The target is a DP-EP family protein from Alteromonas. Its binding site is a patch of beta strands, flanked by loops, that presents both side chains and exposed backbone to a 65-residue helical minibinder.

Target sequence: MAGQVPVYEFNVSVENEKSSPTYVITTKDGKPSSGSVSVNEPNTTIIYTLNEDSAHLQFVGPDISGDVGNNISFSIANNGSSLILVDSDATIGNICIKLVTAPRGMVYTSSDPEVINKNKT

Starting binder: SEEEEMMERLKELYFKNFVHLAKKDRETARQFLEYAKQRFLAFGPEYWRSFKRMYDRNMRELEAQ

Computed backbone of the complex, before any changes:
Amino acid sequence: MAGQVPVYEFNVSVENEKSSPTYVITTKDGKPSSGSVSVNEPNTTIIYTLNEDSAHLQFVGPDISGDVGNNISFSIANNGSSLILVDSDATIGNICIKLVTAPRGMVYTSSDPEVINKNKT
Amino acid sequence: SEEEEMMERLKELYFKNFVHLAKKDRETARQFLEYAKQRFLAFGPEYWRSFKRMYDRNMRELEAQ
């Protein structure tokens, strides 16, 4: 009886993490996508889920621009693997949502050489 | 250092997102702050210690309102 609210689901892989990270976004059916969404209906839900090849990463959150009315809410679910956005009040126009991820366990990499262990040489 | 710069950017993004969520729903903002805590705990005790001051302040602000 209740009408269907729009739900947009995307899968995300992060490539070239060590040089110029690229977010590869596909629809649920595996088709290429820009990942940008124009929201024209209230209660639109947008879900980004990290693929298994990026399971070592977690979402930090979105980086939202253009949400003048503060219509976007978000949560991070699935142990950091999913970012869920909800537009509670439709605003005609575009809101820019950048995806931000980070490694789950940061590998400490010093910019300096490692401490030299005197006993190993 | 790039690692130090990255950690500062992460803290800034978490704070920006906390402020954004707190304007809409304080319980959602609390849940996000707890998520951030778990991330910095997983990064290691030094990173958690660095984040803890911001966590404590933001939690107090939520409870004050």
């Amino acid at each position: 009886m209740a009408g269907q609210v729009p739900v947009y689901e995307f899968n995300v892989s992060v490539e070239n993490e060590k040089s110029s990270p690229t977010y590869v976004i596909t629809t649920k059916d595996g088709k290429p996508s820009s990942g940008s969404v124009s929201v024209n209906e209230p209660n639109t839900t947008i879900i980004y889920t990290l693929n298994e090849d990026s399971a070592h990463l977690q979402f930090v959150g979105p980086d939202i621009s253009g949400d003048v009315g503060n219509n976007i809410s978000f949560s991070i679910a699935n142990n950091g693997s999913s970012l869920i956005l909800v537009d509670s009040d439709a605003t005609i126009g575009n809101i820019c949502i950048k995806l931000v991820t980070a490694p789950r366990g940061m590998v400490y990499t010093s910019s300096d050489p490692e401490v030299i262990n005197k006993n190993k040489t | 250092s790039e690692e130090e710069e990255m950690m500062e950017r992460l803290k800034e993004l978490y704070f920006k997102n906390f402020v954004h969520l707190a304007k809409k729903d304080r319980e959602t903002a609390r849940q996000f702050l707890e998520y951030a805590k778990q991330r910095f705990l997983a990064f290691g005790p030094e990173y958690w210690r660095s984040f803890k001051r911001m966590y404590d302040r933001n939690m107090r602000e939520l409870e004050a309102q």

The binder's first helix lies across target residues Val60, Asp63, Ile64 and Phe74, while its second reaches Gln58, Ile76 and the loop around Arg104. None of these binders has been made or assayed, so all structures and binding effects are predictions. Mutations are always in the binder, and each variant is built on and compared with the incumbent, the best design up to that point.

Predicted affinity after Asn17Leu stands below that of the starting design. The binder's Asn17 hydrogen-bonds to the backbone of target Pro62 and rests against target Phe74. Leucine is similar in size but cannot form that bond, which may explain the loss, although the variant has no reliable pose to inspect.

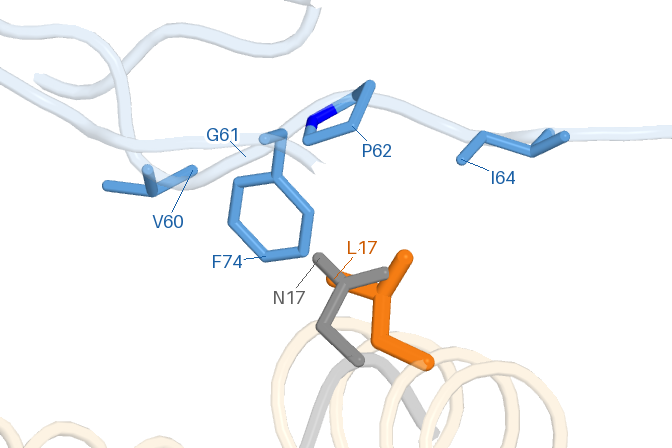
Asn17Leu, with the old side chain in gray, the new one in orange and target residues, including Pro62 and Phe74, in blue. Dashes in these pictures mark polar contacts in a single prediction; a bond that most other predictions lack is treated as absent in the text.

The binder is altered by Lys16Ile, and its modelled grip is greatly loosened. Lys16 forms a salt bridge with target Asp63 and a hydrogen bond to the backbone of target Ile64. The variant cannot be placed with confidence, but isoleucine can supply neither interaction, a likely cause of the drop.

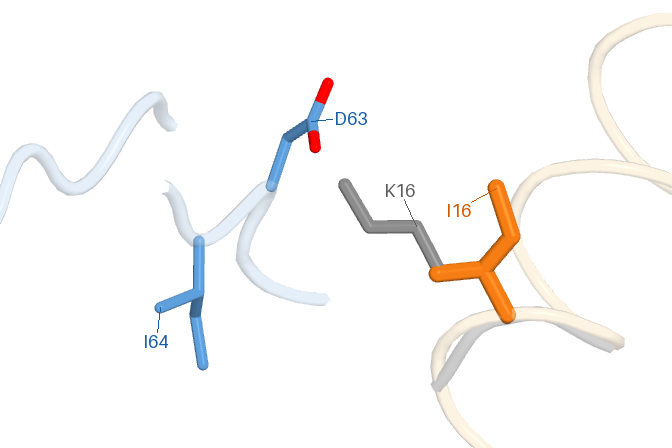
Lys16Ile laid onto the incumbent's pose, beside target Asp63 and Ile64.

With Tyr14Phe, predicted target engagement improves, and this variant becomes the incumbent. Either ring sits against target Val60, so shedding the hydroxyl may suit that nonpolar neighbour. The contacts do not settle the matter: elsewhere, binder His20 loses touch with target Ile64, and binder Tyr35 loses its hydrogen bond to target Gln58.

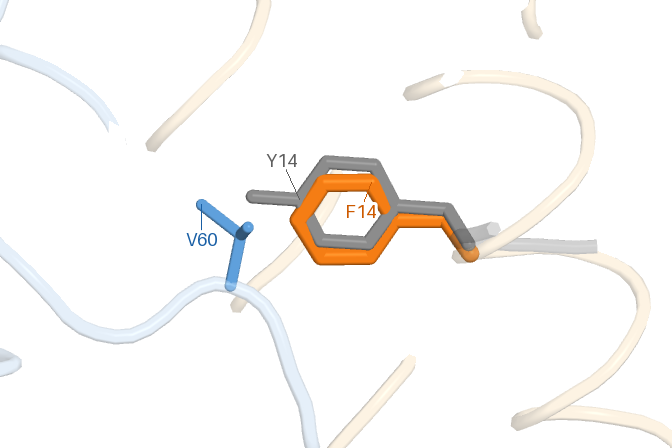
Tyr14Phe beside target Val60.

Introducing Glu2Asp and Arg39Lys is expected to leave binding about the same, so neither is kept. Position 2 makes no lasting contact with the target in either form. Lysine at 39 behaves like arginine, touching and hydrogen-bonding to target Gln58 while holding a positive charge near the target's own Arg104.

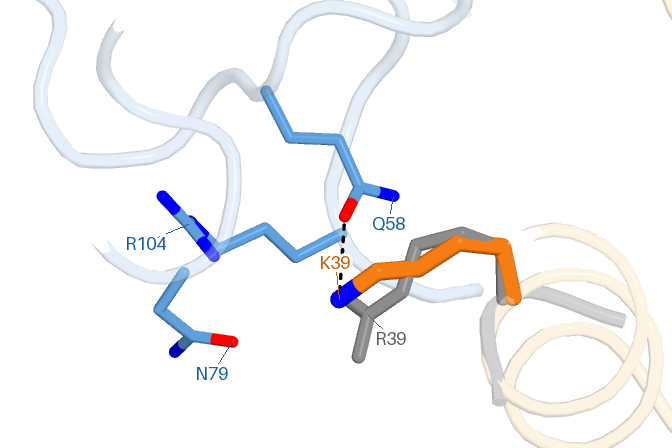
Arg39Lys with target Gln58, Asn79 and Arg104.

Computed affinity after Asn17Tyr stands far below the incumbent's, and no dependable pose emerges. As with leucine, the amide that bonds to the backbone of target Pro62 is gone. The larger penalty suggests that a bulky ring also fits poorly so close to the strand.

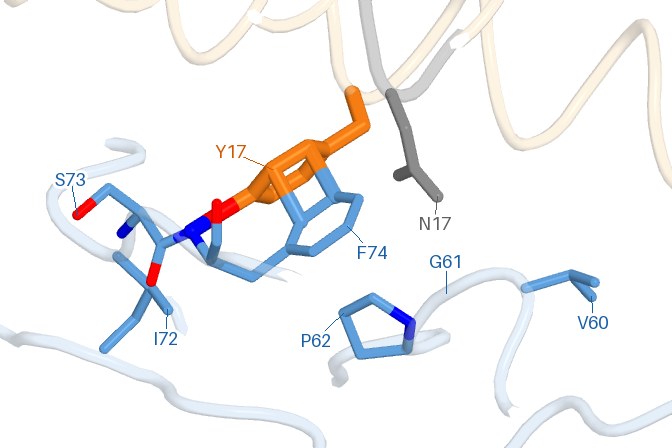
Asn17Tyr among target residues including Gly61, Pro62 and Phe74.

The mutation Tyr35Arg loosens the binder's predicted grip. Tyr35 hydrogen-bonds to the backbone of target Phe59 and lies against target Ile76 and Gly80. Arginine bonds to the backbone of Ile76 instead and gives up the ring's packing. Contacts gained by binder Lys16 and His20 apparently do not make up the difference.

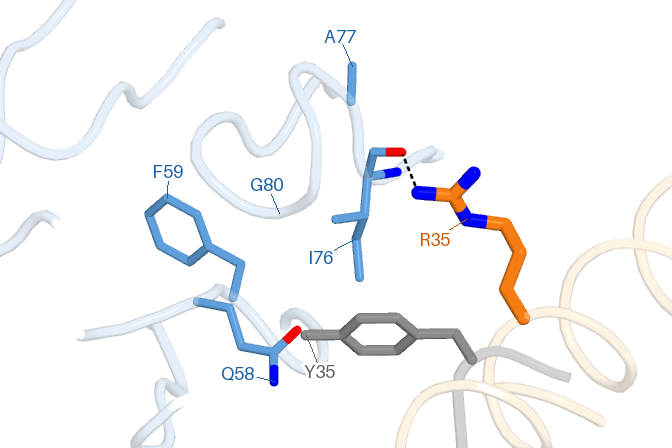
Tyr35Arg with target Gln58, Phe59, Ile76 and Gly80.

With Phe32Tyr and Phe43Tyr together, modelled engagement improves greatly, and both are carried forward. Tyr32 keeps the contact with target Phe74, touches target Ile76 and adds a hydrogen bond to the backbone of target Val60. Where Phe43 met only target Gly105, Tyr43 lies along Pro103, Gly105 and Met106 of that loop and bonds to the Pro103 backbone. Each new hydroxyl thus finds a backbone partner, a plausible source of the gain, though neither mutation can be credited alone.

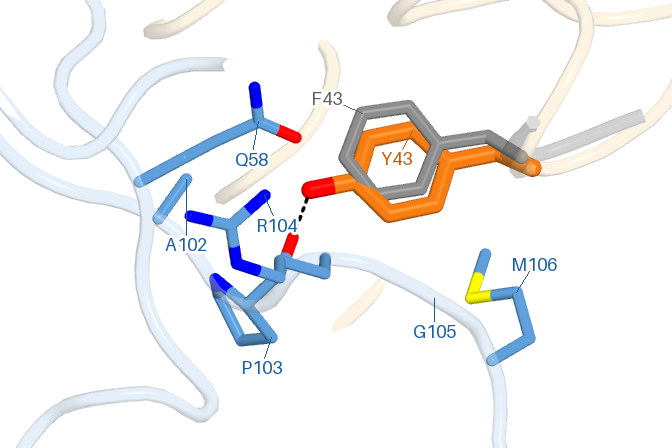
Phe43Tyr beside the target stretch from Ala102 to Met106.

Introducing Leu10Ile is predicted to leave binding much as it was, and the incumbent stays. Leu10 touches target Val60 and Ala102, whereas isoleucine reaches only Val60. Covering the valine with an aliphatic side chain may be enough here.

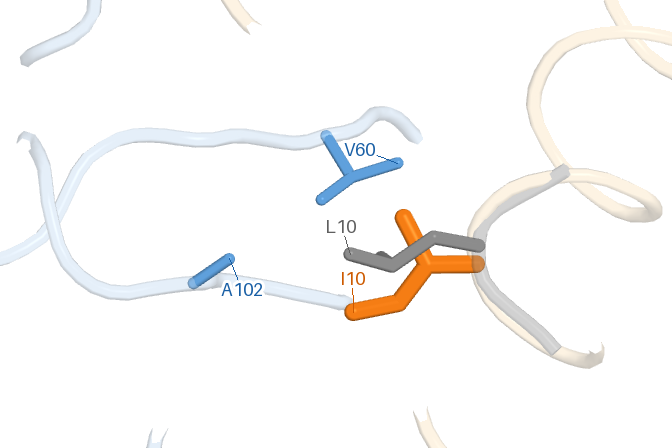
Leu10Ile with target Val60 and Ala102.

Expected affinity after Leu21Phe and Arg39Glu falls far below the incumbent's. Leu21 nestles against target Ser73 and Phe74, and Arg39 hydrogen-bonds to target Gln58. Phenylalanine might crowd the strand, or glutamate might suit its surroundings poorly, but with paired mutations and no trustworthy pose the cause stays open.

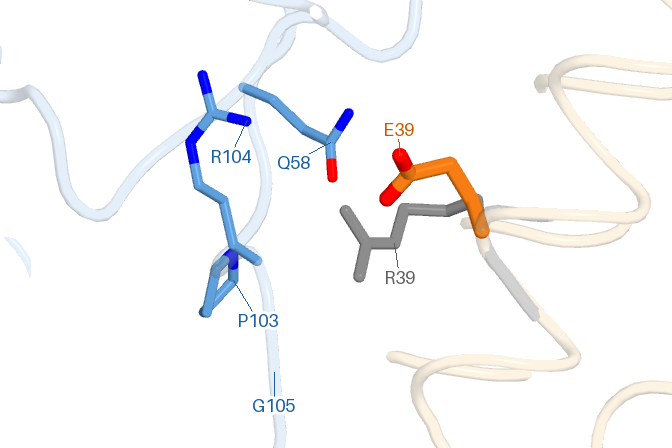
Arg39Glu laid onto the incumbent's pose, near target Gln58 and Arg104.

The binder is altered by His20Tyr and Tyr35Met, and its computed grip is much weakened. Tyr20 keeps histidine's contact with target Ile64 and its bond to the backbone of target Ile72, and adds a hydrogen bond to target Asp67. Met35 touches only target Val60, giving up the target's Phe59 backbone, Ile76 and Gly80. Binder Leu10 also loses its packing. The contacts point toward position 35, but this pair does not isolate it.

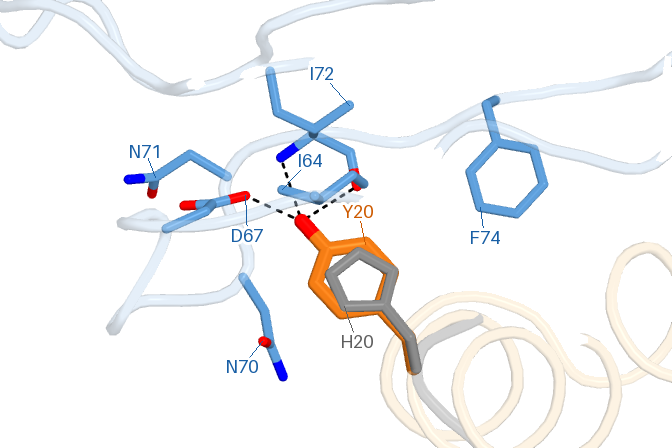
His20Tyr with target Ile64, Asp67, Asn70 and Ile72.

With Thr28Leu, predicted engagement is comparable to the incumbent's, and threonine is retained. Thr28 only grazes target Ser73 and Phe74, and leucine merely brushes those residues and Ser75. The position seems too peripheral for extra hydrophobic bulk to matter.

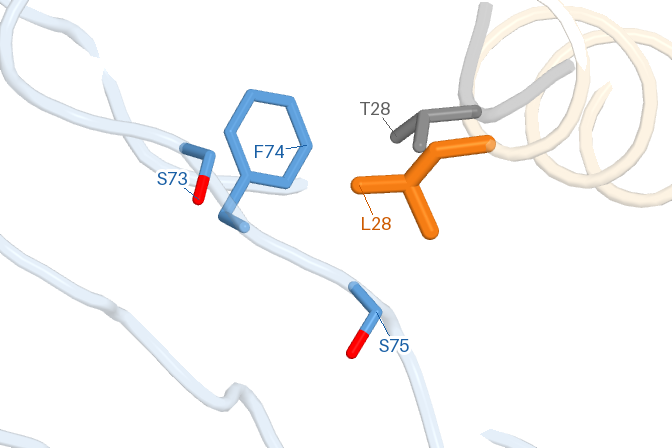
Thr28Leu near target Ser73, Phe74 and Ser75.

Introducing Phe14Arg and His20Phe is expected to lower binding sharply, and the variant's placement is uncertain. Arginine would bring a charge to the nonpolar contact with target Val60, while phenylalanine lacks the polar group with which histidine bonds to the backbone of target Ile72. Either change, or both, could be responsible.

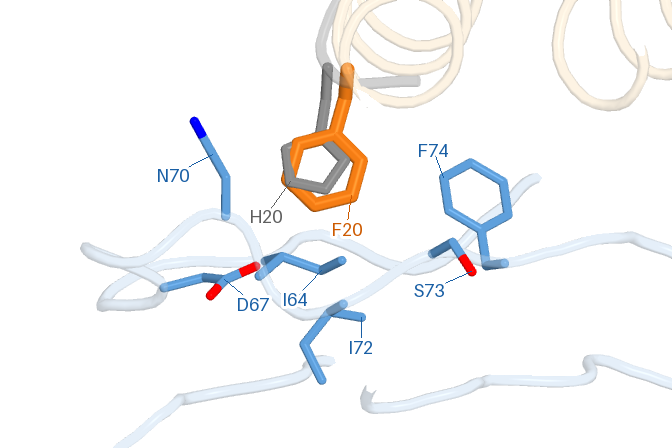
His20Phe with target Ile64, Asp67, Ile72 and Phe74.

Modelled affinity after Lys24Gln stands about level with that of the incumbent, which remains in place. Lys24 bonds to the backbone of target Asn70 and lies along target Ile72 and Ser73. Glutamine keeps that bond and adds others to the Ile72 backbone and to Asn70 and Ser73. These bring no evident gain, perhaps because they only replace bonds to water.

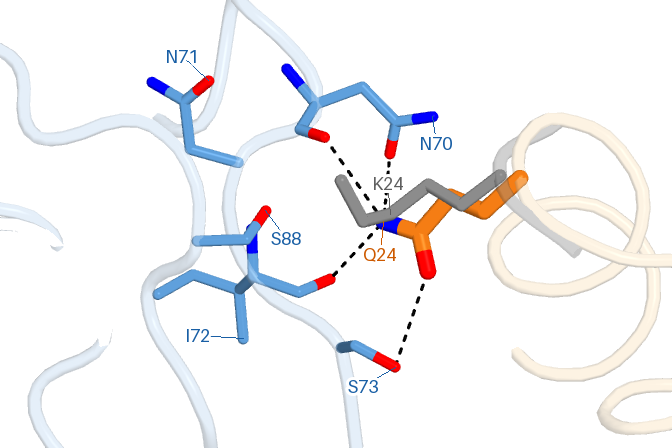
Lys24Gln with target Asn70, Ile72 and Ser73.

The mutation Leu21Asp greatly loosens the binder's predicted hold. Leucine covers target Ser73 and Phe74, whereas aspartate touches only Phe74, and binder Lys24 also loses contact with target Ile72. The likely cost is stripping water from a carboxylate to set it against an aromatic ring that offers no compensating charge.

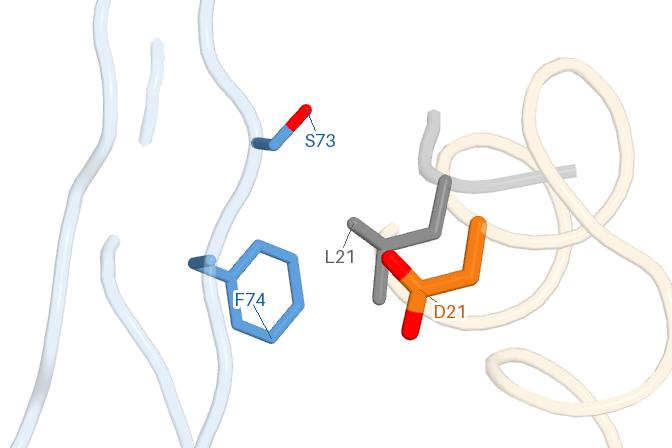
Leu21Asp beside target Ser73 and Phe74.

With Tyr35Glu and Arg39Phe, computed engagement is heavily reduced, and no convincing pose results. The pair removes both the tyrosine that bonds to the backbone of target Phe59 and the arginine that bonds to target Gln58. The result fits the earlier losses on replacing Tyr35, though a contribution from Phe39 cannot be excluded.

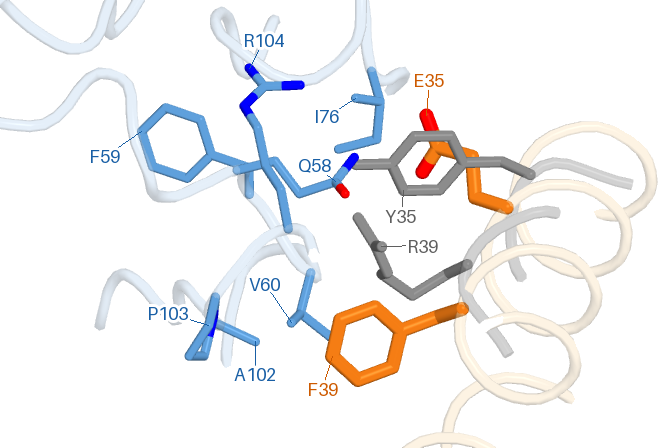
Tyr35Glu and Arg39Phe laid onto the incumbent's pose, with target Gln58, Phe59, Val60, Ile76 and Arg104.

Introducing Arg39Met is predicted to raise binding, and this variant becomes the incumbent. Methionine gives up the hydrogen bond to target Gln58 but still rests on that residue and now reaches target Val60, while binder Ala42 gains contact with target Gly105. Added nonpolar packing is a plausible reason. So is removing a positive charge from the vicinity of target Arg104, which the earlier lysine did not do.

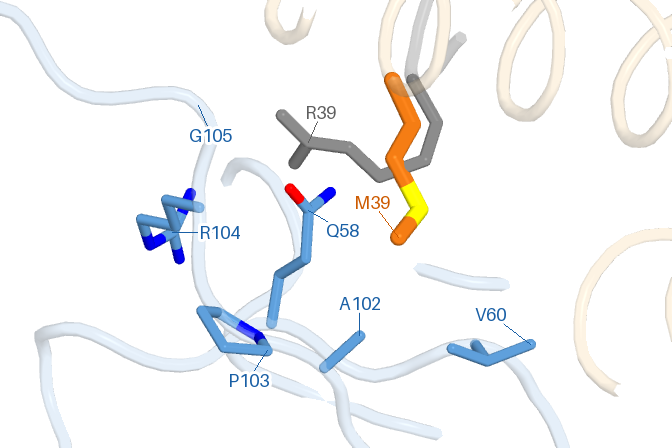
Arg39Met with target Gln58, Val60 and Arg104.

Predicted affinity after Tyr35Met alone stands far below the incumbent's. Here Tyr35 hydrogen-bonds to the target's Gln58 and Phe59 backbone, with its ring against target Ile76 and Gly80. Methionine retains only the Ile76 contact, and binder Leu21 and Lys24 lose some packing too. Hydrophobic character alone, it seems, cannot replace a ring tipped with a hydroxyl.

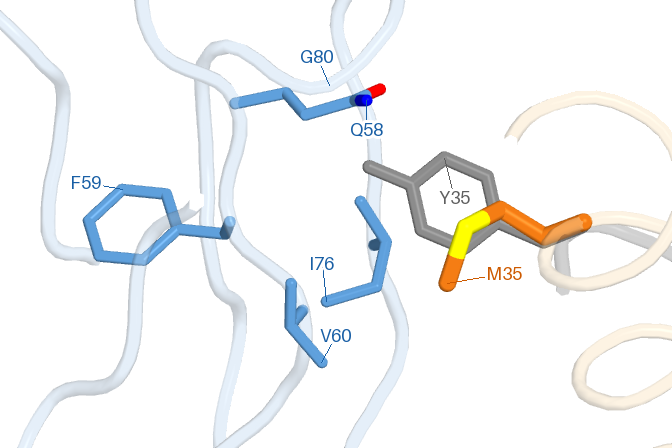
Tyr35Met with target Gln58, Phe59, Ile76 and Gly80.

The best design overall carries Tyr14Phe, Phe32Tyr, Arg39Met and Phe43Tyr. It is predicted to bind far better than the starting binder, and its interface is modelled with confidence.

Final binder: SEEEEMMERLKELFFKNFVHLAKKDRETARQYLEYAKQMFLAYGPEYWRSFKRMYDRNMRELEAQ

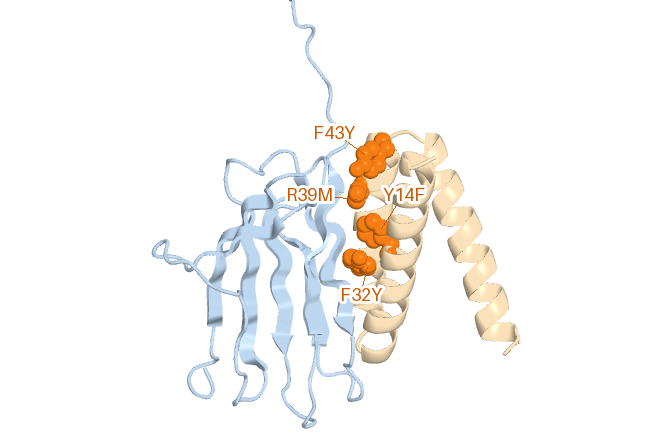
The whole final complex, with the target in pale blue, the binder in pale orange and the side chains that differ from the start as orange spheres.

Against this target, the predictions favor a binder that covers the nonpolar surface while hydrogen-bonding to the exposed backbone around it. Target Val60 is best served by nonpolar side chains: leucine or isoleucine at binder position 10, phenylalanine at 14 and methionine at 39, alongside the unvaried Leu13. Target Phe74 suits leucine at 21. On the first helix, the favored polar residues are Lys16, paired with target Asp63, and the compact Asn17, bonded to the backbone of target Pro62. Binder His20 reaches the target backbone as well, but is never varied alone. On the second helix, tyrosines at 32, 35 and 43 combine ring packing with bonds to the backbone of target Val60, Phe59 and Pro103 respectively. The evidence is firmest for Tyr35, since the other two are assessed only as a pair.

Binder positions 2, 24 and 28 appear to tolerate the mutations tried. The predictions argue against trading Lys16 or Asn17 for hydrophobic or bulky residues, placing an acid at 21 or replacing Tyr35, and they prefer methionine to a positive charge at 39, near target Arg104.